Q: What surface of the target does this binder cover? The target is Regulator of sigma D from Yersinia pseudotuberculosis, and the design is an 86-residue minibinder.

Target: MLNRLESLTQRVGGSNELIDQWLHARKELLVSYCTVIGIKPQKEKHTPLNAKTLENFCHNLVDYLSSGHFHIYDRIIKEVEGASSPKMALTAKIHPALKNNTQTIMAFHDRYTNIEIDDDSCTEYQQALSDIGEALDARFKLEDQLIQWAAESWQAAQLADADKKSQVN

Starting design: MSEIEEFEEFLEELEKKIKELKEQLKKEGIDASIKAGPLGALNPLYGIDEEKLSPKAKKQYDEVEKMSDELIEMALKILKEDDEEN

The predicted pose of the binder on its target:
């Protein structure tokens, strides 16, 4: 069974620096999420503070969202296949879900940036950590679909260009 | 087998165990919202009160907890090794 992250990297092989920066930002985000949930205060109760770790995670959320990765893939499809391409209609169906997902992630950020977690809010916080994990899973699925469509368009365009150059030359 | 492939296989096994626990909790009348997907499997047990579980459910809960902790360690190891190379 192919690893999802590895498969995506292979599909955009020969990718530009923006794709590499985007995958690096996703990796940094995942490290910070794993770090926050890897500190397991549930068993020891009242672990005094993960404020710096939580702050770093919230920072990485905003960094990830602000890099505009999914707009790059729309532009690739539009440039290669044109604005009336069936893939452009499919990506337009994904955009409302991406916007709703962004709002969910930003709500977590706004709630938990610079906040102190006490005993009264700990249950709500743990629920929010679980919910943001699910929101990130949903986001990555949507983004991976855009990546797959852009890679298909780009690969088809490269094959078509090779045929044209062979016929002209 | 690569570390990423080991992570994915372990994740698939953990997701099966989470599904089994969810089914067991439903039989016990416990309505637990267990998150789906890879990141959900890293923190699967939120909202479940261990002290209310039957011995069977508690055993499954403990197995899932141990596996989720192991999955977190595998993820951090993979991600930190990439940073060291770069």

A: It lies across a mostly helical face, where a hydrophobic patch is bordered by charged and polar side chains. Every structure and binding effect here comes from computation rather than measurement.

Q: Taking each mutant from the best design so far and comparing the two, what does Gly37Tyr in the binder do?

A: Predicted affinity falls. This loop glycine only grazes target Asp137, and with tyrosine the binder cannot be placed reliably. The loop may need glycine's small size or flexibility.

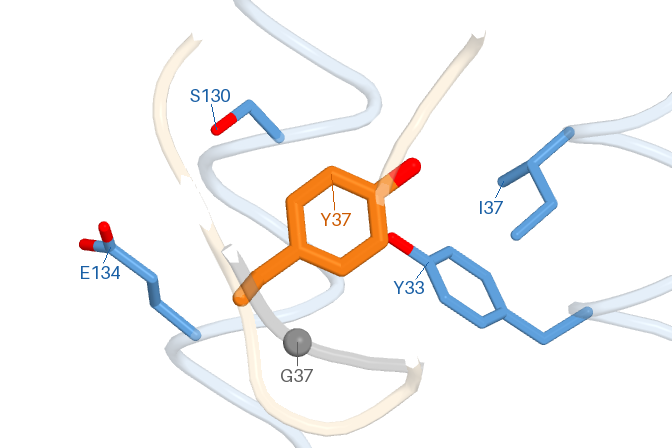
Gly37Tyr, with the old binder overlaid on the new pose, showing the old side chain in gray, the new in orange, and target Tyr33, Ile37, Ser130 and Glu134 in blue. Dashes in these pictures mark polar contacts in a single prediction; the text goes by what most predictions agree on, which may be fewer bonds.

Q: What about Ile4Thr, Ala36Val, Ala75Met and Asp82Glu together?

A: Predicted affinity rises sharply, making this the best design so far. In helix 3, Ala75 hardly reaches target Cys34, whereas methionine nestles against target Met1, Leu2, Leu30 and Cys34. In helix 1, Thr4 gains a hydrogen bond to target Glu6. Val36 makes no lasting contact, and Glu82 preserves the salt bridge to target Lys27. Filling hydrophobic space plausibly helps, though no single substitution can take the credit.

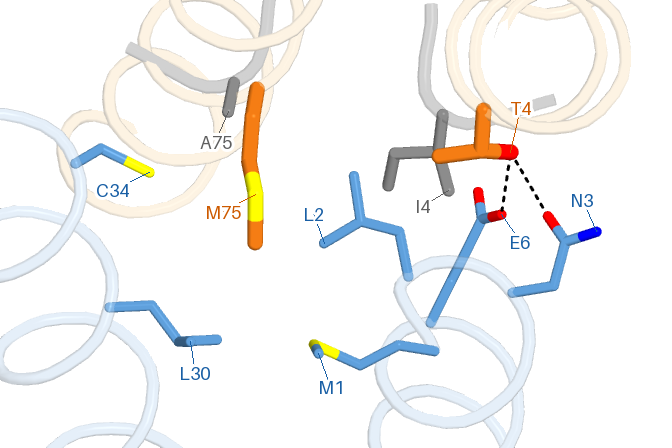
Ala75Met and Ile4Thr beside target Met1, Leu2, Asn3, Glu6, Leu30 and Cys34.

Q: And Ser33Asn with Tyr61Phe?

A: Predicted affinity holds steady, so neither is kept. Binder position 33 stays off the target. Phe61 in helix 3 newly meets target Gln42, while binder Asp69 loses its salt bridge to target Lys40.

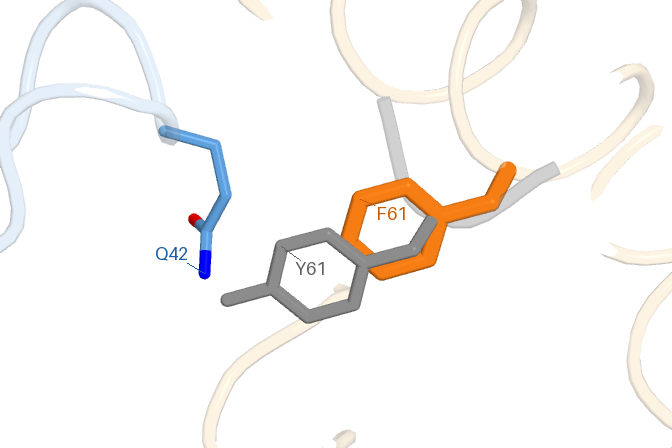
Tyr61Phe beside target Gln42.

Q: How do Glu8His, Lys35His, Asn43Met and Tyr46His fare?

A: There is little change in predicted affinity, and the mutant is set aside. His35 replaces a salt bridge to target Asp131 with hydrogen bonding. Met43 in helix 2 trades a hydrogen bond to target Gln126 for packing that includes target Ile37 and Leu129. Gains and losses may cancel.

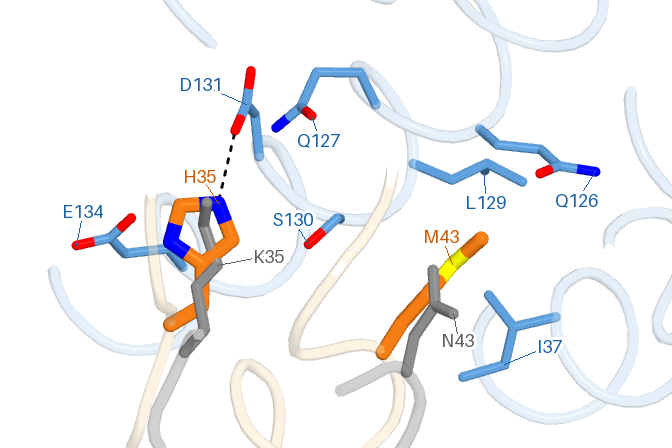
Lys35His and Asn43Met among target Ile37, Gln126, Leu129, Ser130, Asp131 and Glu134.

Q: What does Lys35Tyr do alone?

A: It brings a large fall in predicted affinity. The loop lysine rests on target Ser130 and Glu134 and pairs with Asp131, but tyrosine finds no stable partner. The binder shifts, and helix 1 loses contacts with the target's N-terminus. Perhaps the large ring does not fit the original arrangement.

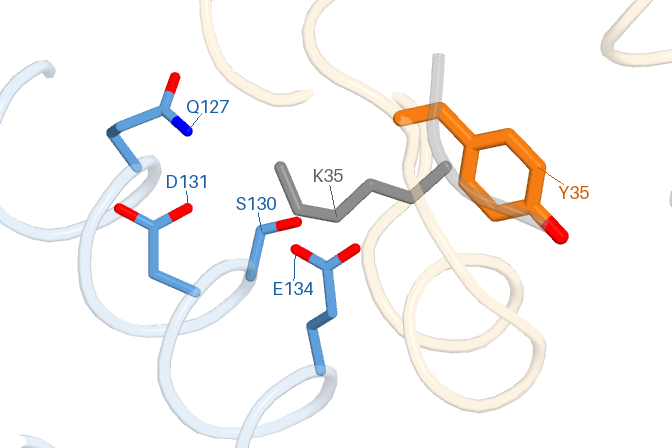
Lys35Tyr with target Gln127, Ser130, Asp131 and Glu134.

Q: And Ala32Asn?

A: Predicted affinity is about the same, so alanine stays. Neither side chain at this loop position engages the target consistently.

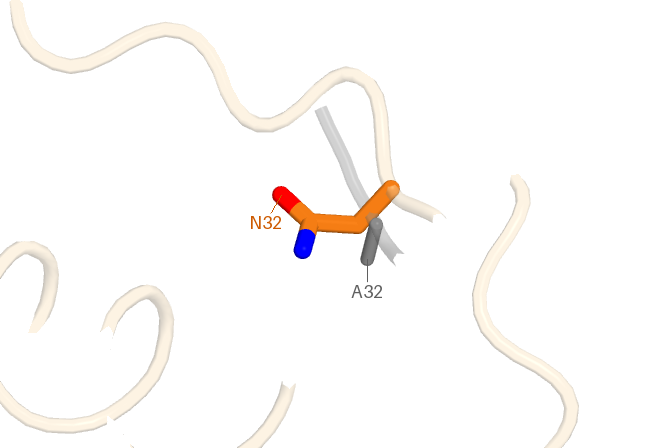
Ala32Asn, with no target residue near enough to draw.

Q: What happens with Thr4Lys, Glu8Asp, Lys35Gly and Ile72Thr?

A: This mutant's predicted affinity falls. Lys4 forms a salt bridge with target Glu6, and Asp8 still hydrogen-bonds to the target's N-terminus, but Gly35 gives up the bridge to target Asp131. Thr72 still touches target Cys34 and Ile37, with a smaller, more polar side chain that may suit them less. These effects cannot be separated here.

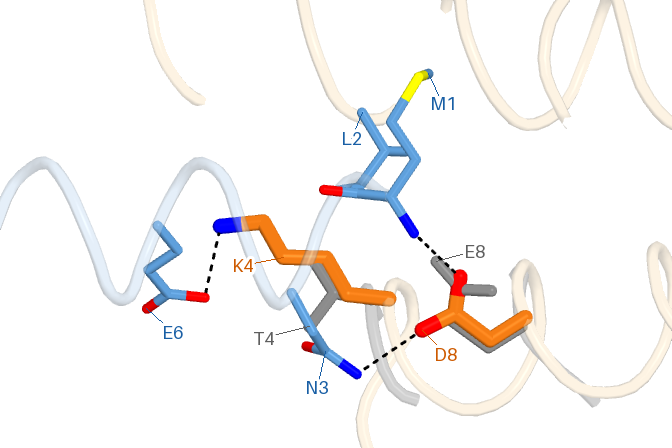
Thr4Lys and Glu8Asp beside target Met1, Leu2, Asn3 and Glu6.

Q: What about Glu8Phe, Lys35Glu, Glu65Lys and Ile72Phe?

A: Predicted affinity falls steeply. No trustworthy pose emerges, so the cause is uncertain. In the earlier arrangement, Glu35 would face the target's acidic Asp131 and Glu134, Lys65 would approach target Lys40, and the phenylalanines could crowd their neighbors.

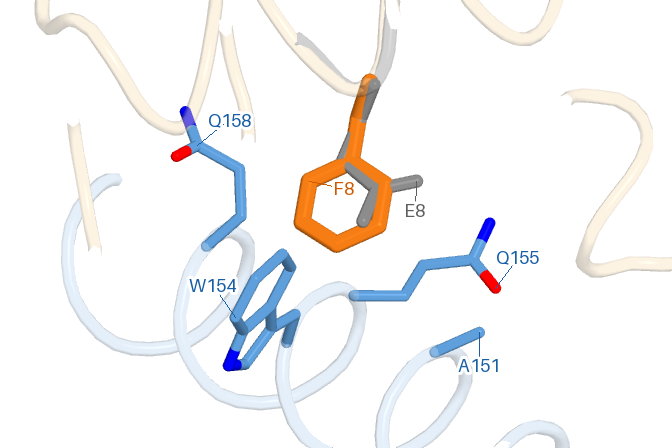
Glu8Phe, with the old binder overlaid on the new pose, and target Ala151, Trp154, Gln155 and Gln158.

Q: And Thr4Val with Glu51Ser?

A: The pair leaves predicted affinity roughly level and is not kept. Val4 exchanges the hydrogen bond to target Glu6 for packing against target Leu2 and Asn3, suggesting that bond is replaceable. Binder loop position 51 has no regular partner either way.

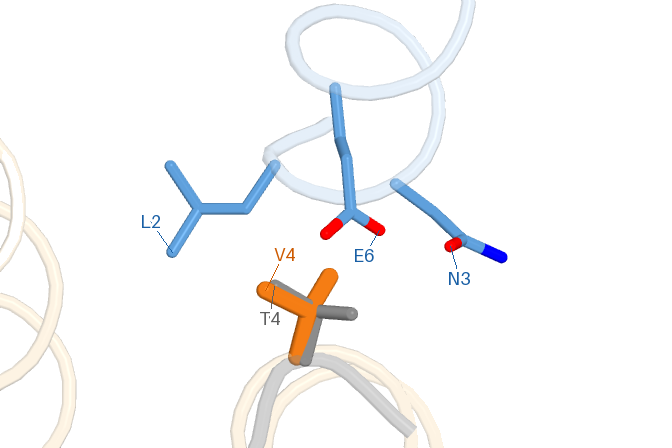
Thr4Val beside target Leu2, Asn3 and Glu6.

Q: What does Lys35Gly do by itself?

A: Predicted affinity hardly moves, and lysine stays. Glycine only brushes target Ser130 and Glu134, so the bridge to target Asp131 appears dispensable. The trouble with tyrosine here therefore probably lies in its own shape rather than the missing charge.

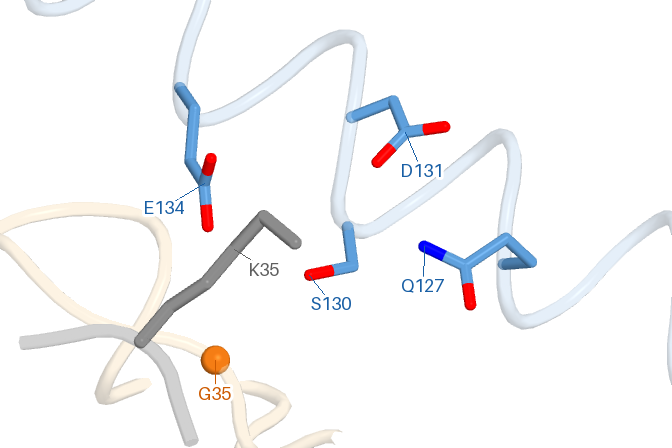
Lys35Gly with target Gln127, Ser130, Asp131 and Glu134.

Q: How about Thr4Ile, Glu8Asp, Asn43Leu and Glu65Lys?

A: Together they make predicted affinity fall. Ile4 loses the hydrogen bond to target Glu6, Asp8 loses those to the target's N-terminal backbone, and Leu43 leaves target Gln126 for Leu129 and Ser130. Lys65 has no steady partner, and binder Asp69 parts from target Lys40. Weaker polar pairing overall may be responsible.

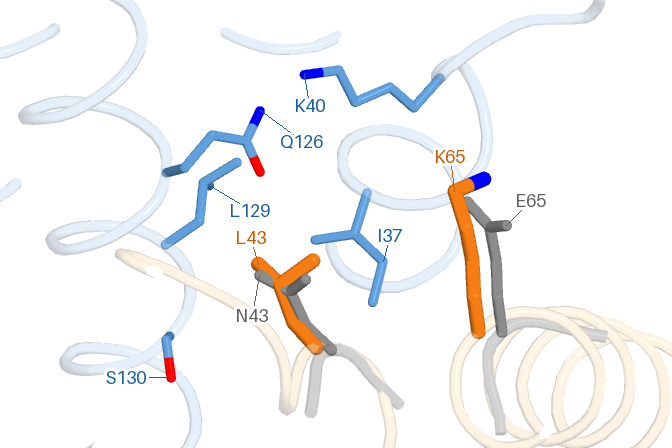
Asn43Leu and Glu65Lys with target Ile37, Lys40, Gln126, Leu129 and Ser130.

Q: What if Thr4Ile and Met75Ala restore those starting residues?

A: Predicted affinity falls. Alanine scarcely reaches the hydrophobic cluster that methionine covers, and Ile4 touches target Glu6 without hydrogen bonding. Since valine is tolerated at binder position 4, losing Met75 seems the likelier cause, although this mutant does not isolate it.

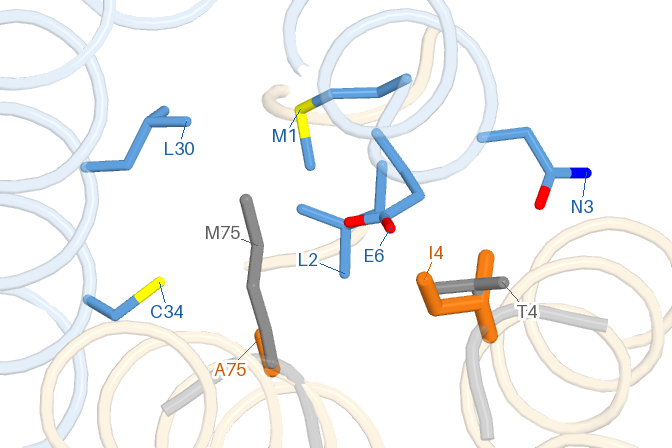
Thr4Ile and Met75Ala beside target Met1, Leu2, Asn3, Glu6, Leu30 and Cys34.

Q: And Asp69Trp with Asp83Gln?

A: The result is a fall in predicted affinity. In helix 3, Gln83 turns a like-charge encounter with target Glu28 into a hydrogen bond, while Trp69 swaps the salt bridge to target Lys40 for packing on Gly38, Lys40 and Gln42. Helix 1 also loses contacts with the target's N-terminus, so the losses may outweigh any relief from repulsion.

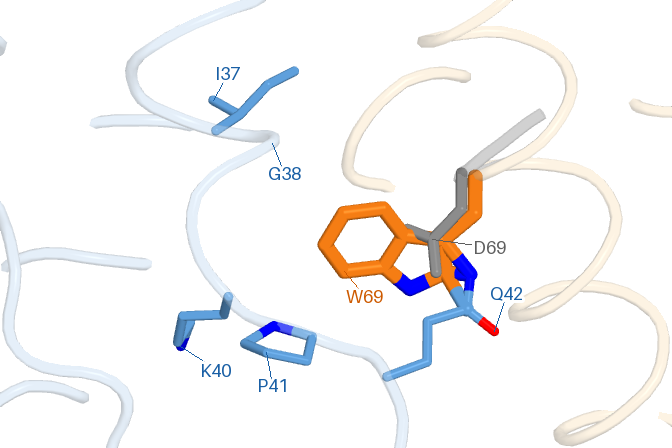
Asp69Trp beside target Ile37, Gly38, Lys40, Pro41 and Gln42.

Q: What comes of Thr4Asn with Leu39Lys?

A: Predicted affinity falls a long way, and the binder has no dependable placement. Leu39 in helix 2 normally sits among target Met1, Leu30, Tyr33, Gly133, Leu136 and Asp137. Burying a charge in that largely nonpolar site is probably costly, though Asn4 may contribute.

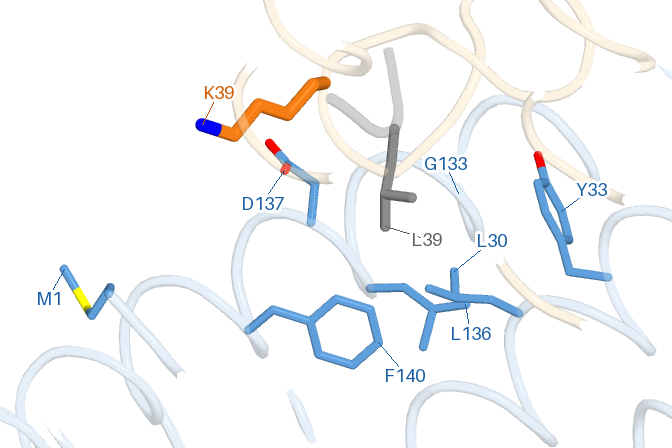
Leu39Lys with target Met1, Leu30, Tyr33, Gly133, Leu136, Asp137 and Phe140.

Q: What about Glu8Asp alone?

A: Predicted affinity is essentially unchanged, so glutamate remains. The shorter acid still hydrogen-bonds to the backbone of target Met1 and Leu2, and also reaches that of Asn3. By itself, then, it does not account for the earlier mutants containing it.

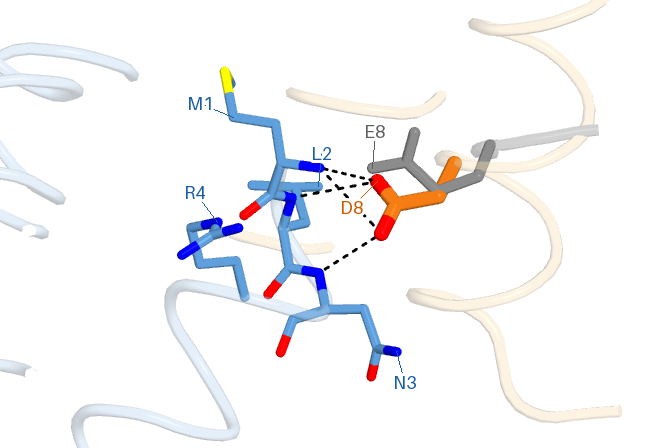
Glu8Asp beside target Met1, Leu2, Asn3 and Arg4.

Q: And Ser33Asn alone?

A: Predicted affinity rises, and this becomes the best design so far. Neither serine nor asparagine in this loop holds on to the target, so the contacts do not explain the gain, which is absent when Tyr61Phe accompanies it.

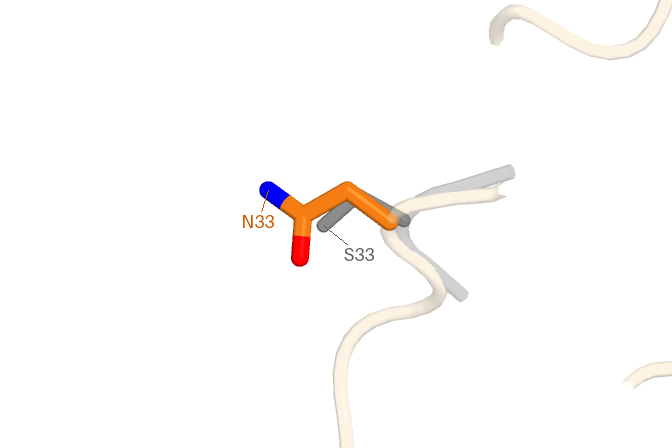
Ser33Asn, with no target residue near enough to draw.

Q: How do Gly40Ala and Pro44Ala fare?

A: There is a slight rise in predicted affinity, and both are carried forward. Where Gly40 only skims target Asp137, Ala40 hydrogen-bonds to it through the binder backbone and leans on target Glu134. Binder position 44 stays off the target. Alanine favors helices, so either substitution might steady helix 2.

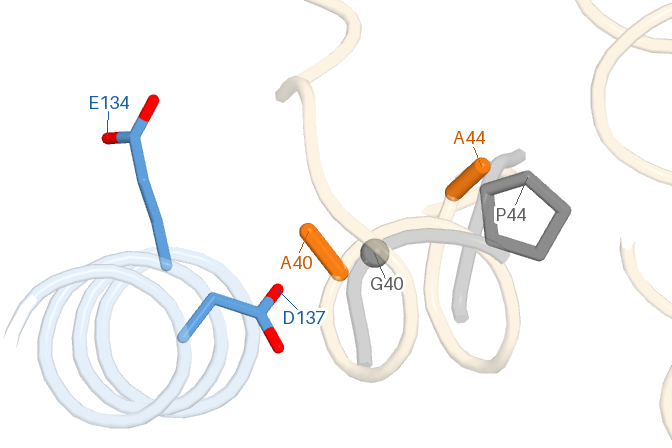
Gly40Ala and Pro44Ala with target Glu134 and Asp137.

Q: What about Pro38Tyr with Ile72Lys?

A: Predicted affinity falls sharply, leaving no credible pose to inspect. Binder Pro38 had rested against target Met1 and Asp137, and Ile72 against target Cys34 and Ile37. A bulky ring in helix 2, a charge on the hydrophobic patch, or both could disrupt the fit.

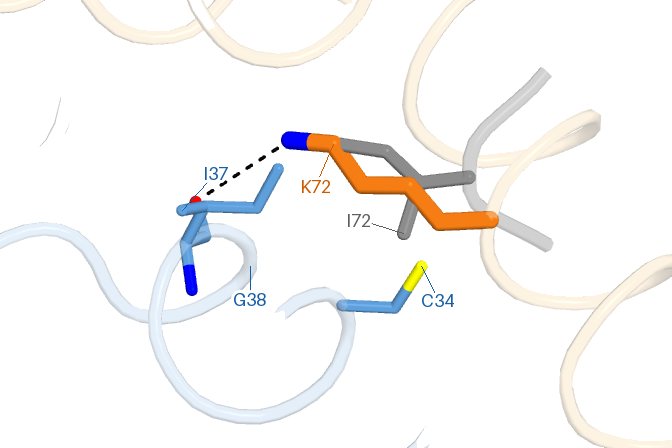
Ile72Lys with target Cys34, Ile37 and Gly38.

Q: Which design is best overall?

A: It is the one carrying Ile4Thr, Ser33Asn, Ala36Val, Gly40Ala, Pro44Ala, Ala75Met and Asp82Glu. Its predicted affinity is far above the starting design's, and its interface is modelled with confidence.

Final design: MSETEEFEEFLEELEKKIKELKEQLKKEGIDANIKVGPLAALNALYGIDEEKLSPKAKKQYDEVEKMSDELIEMMLKILKEEDEEN

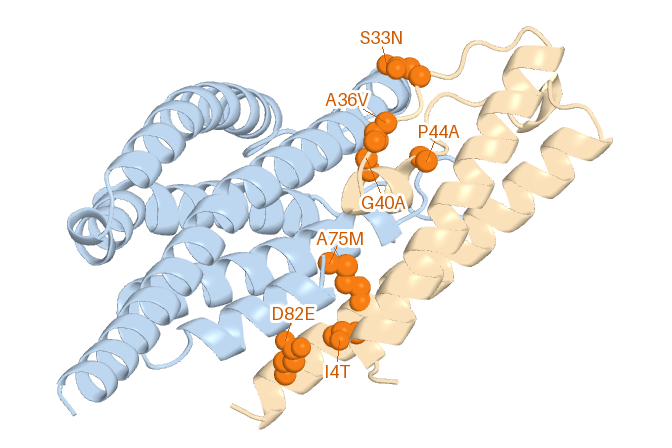
The whole final complex, with the target pale blue, the binder pale orange and side chains that differ from the start as orange spheres.

Q: So what does this target want from a binder?

A: The predictions favor a nonpolar center. Binder Leu39 sits against target Leu30, Tyr33, Leu136 and Phe140, while Ile72, Leu76 and Leu79 cover the stretch including target Val31, Cys34 and Ile37. A long hydrophobic side chain like binder Met75 reaches from that patch to target Met1 and Leu2.

Around the rim, they favor acids at binder positions 65, 69 and 82, facing target Lys43, Lys40 and Lys27 respectively, and a hydrogen-bonding side chain at position 8 for the target's N-terminal backbone. Much of this rests on modelled contacts and combined substitutions. Binder position 4 accepts threonine or valine, and position 35 accepts lysine, histidine or glycine. Asn33 is favored for unclear reasons, and the alanine pair at 40 and 44 slightly so.

The clearest things to avoid are tyrosines at binder positions 35 and 37. With less certainty, the predictions also disfavor lysine at 39, 65 or 72, and large rings at 38, 69 or 72.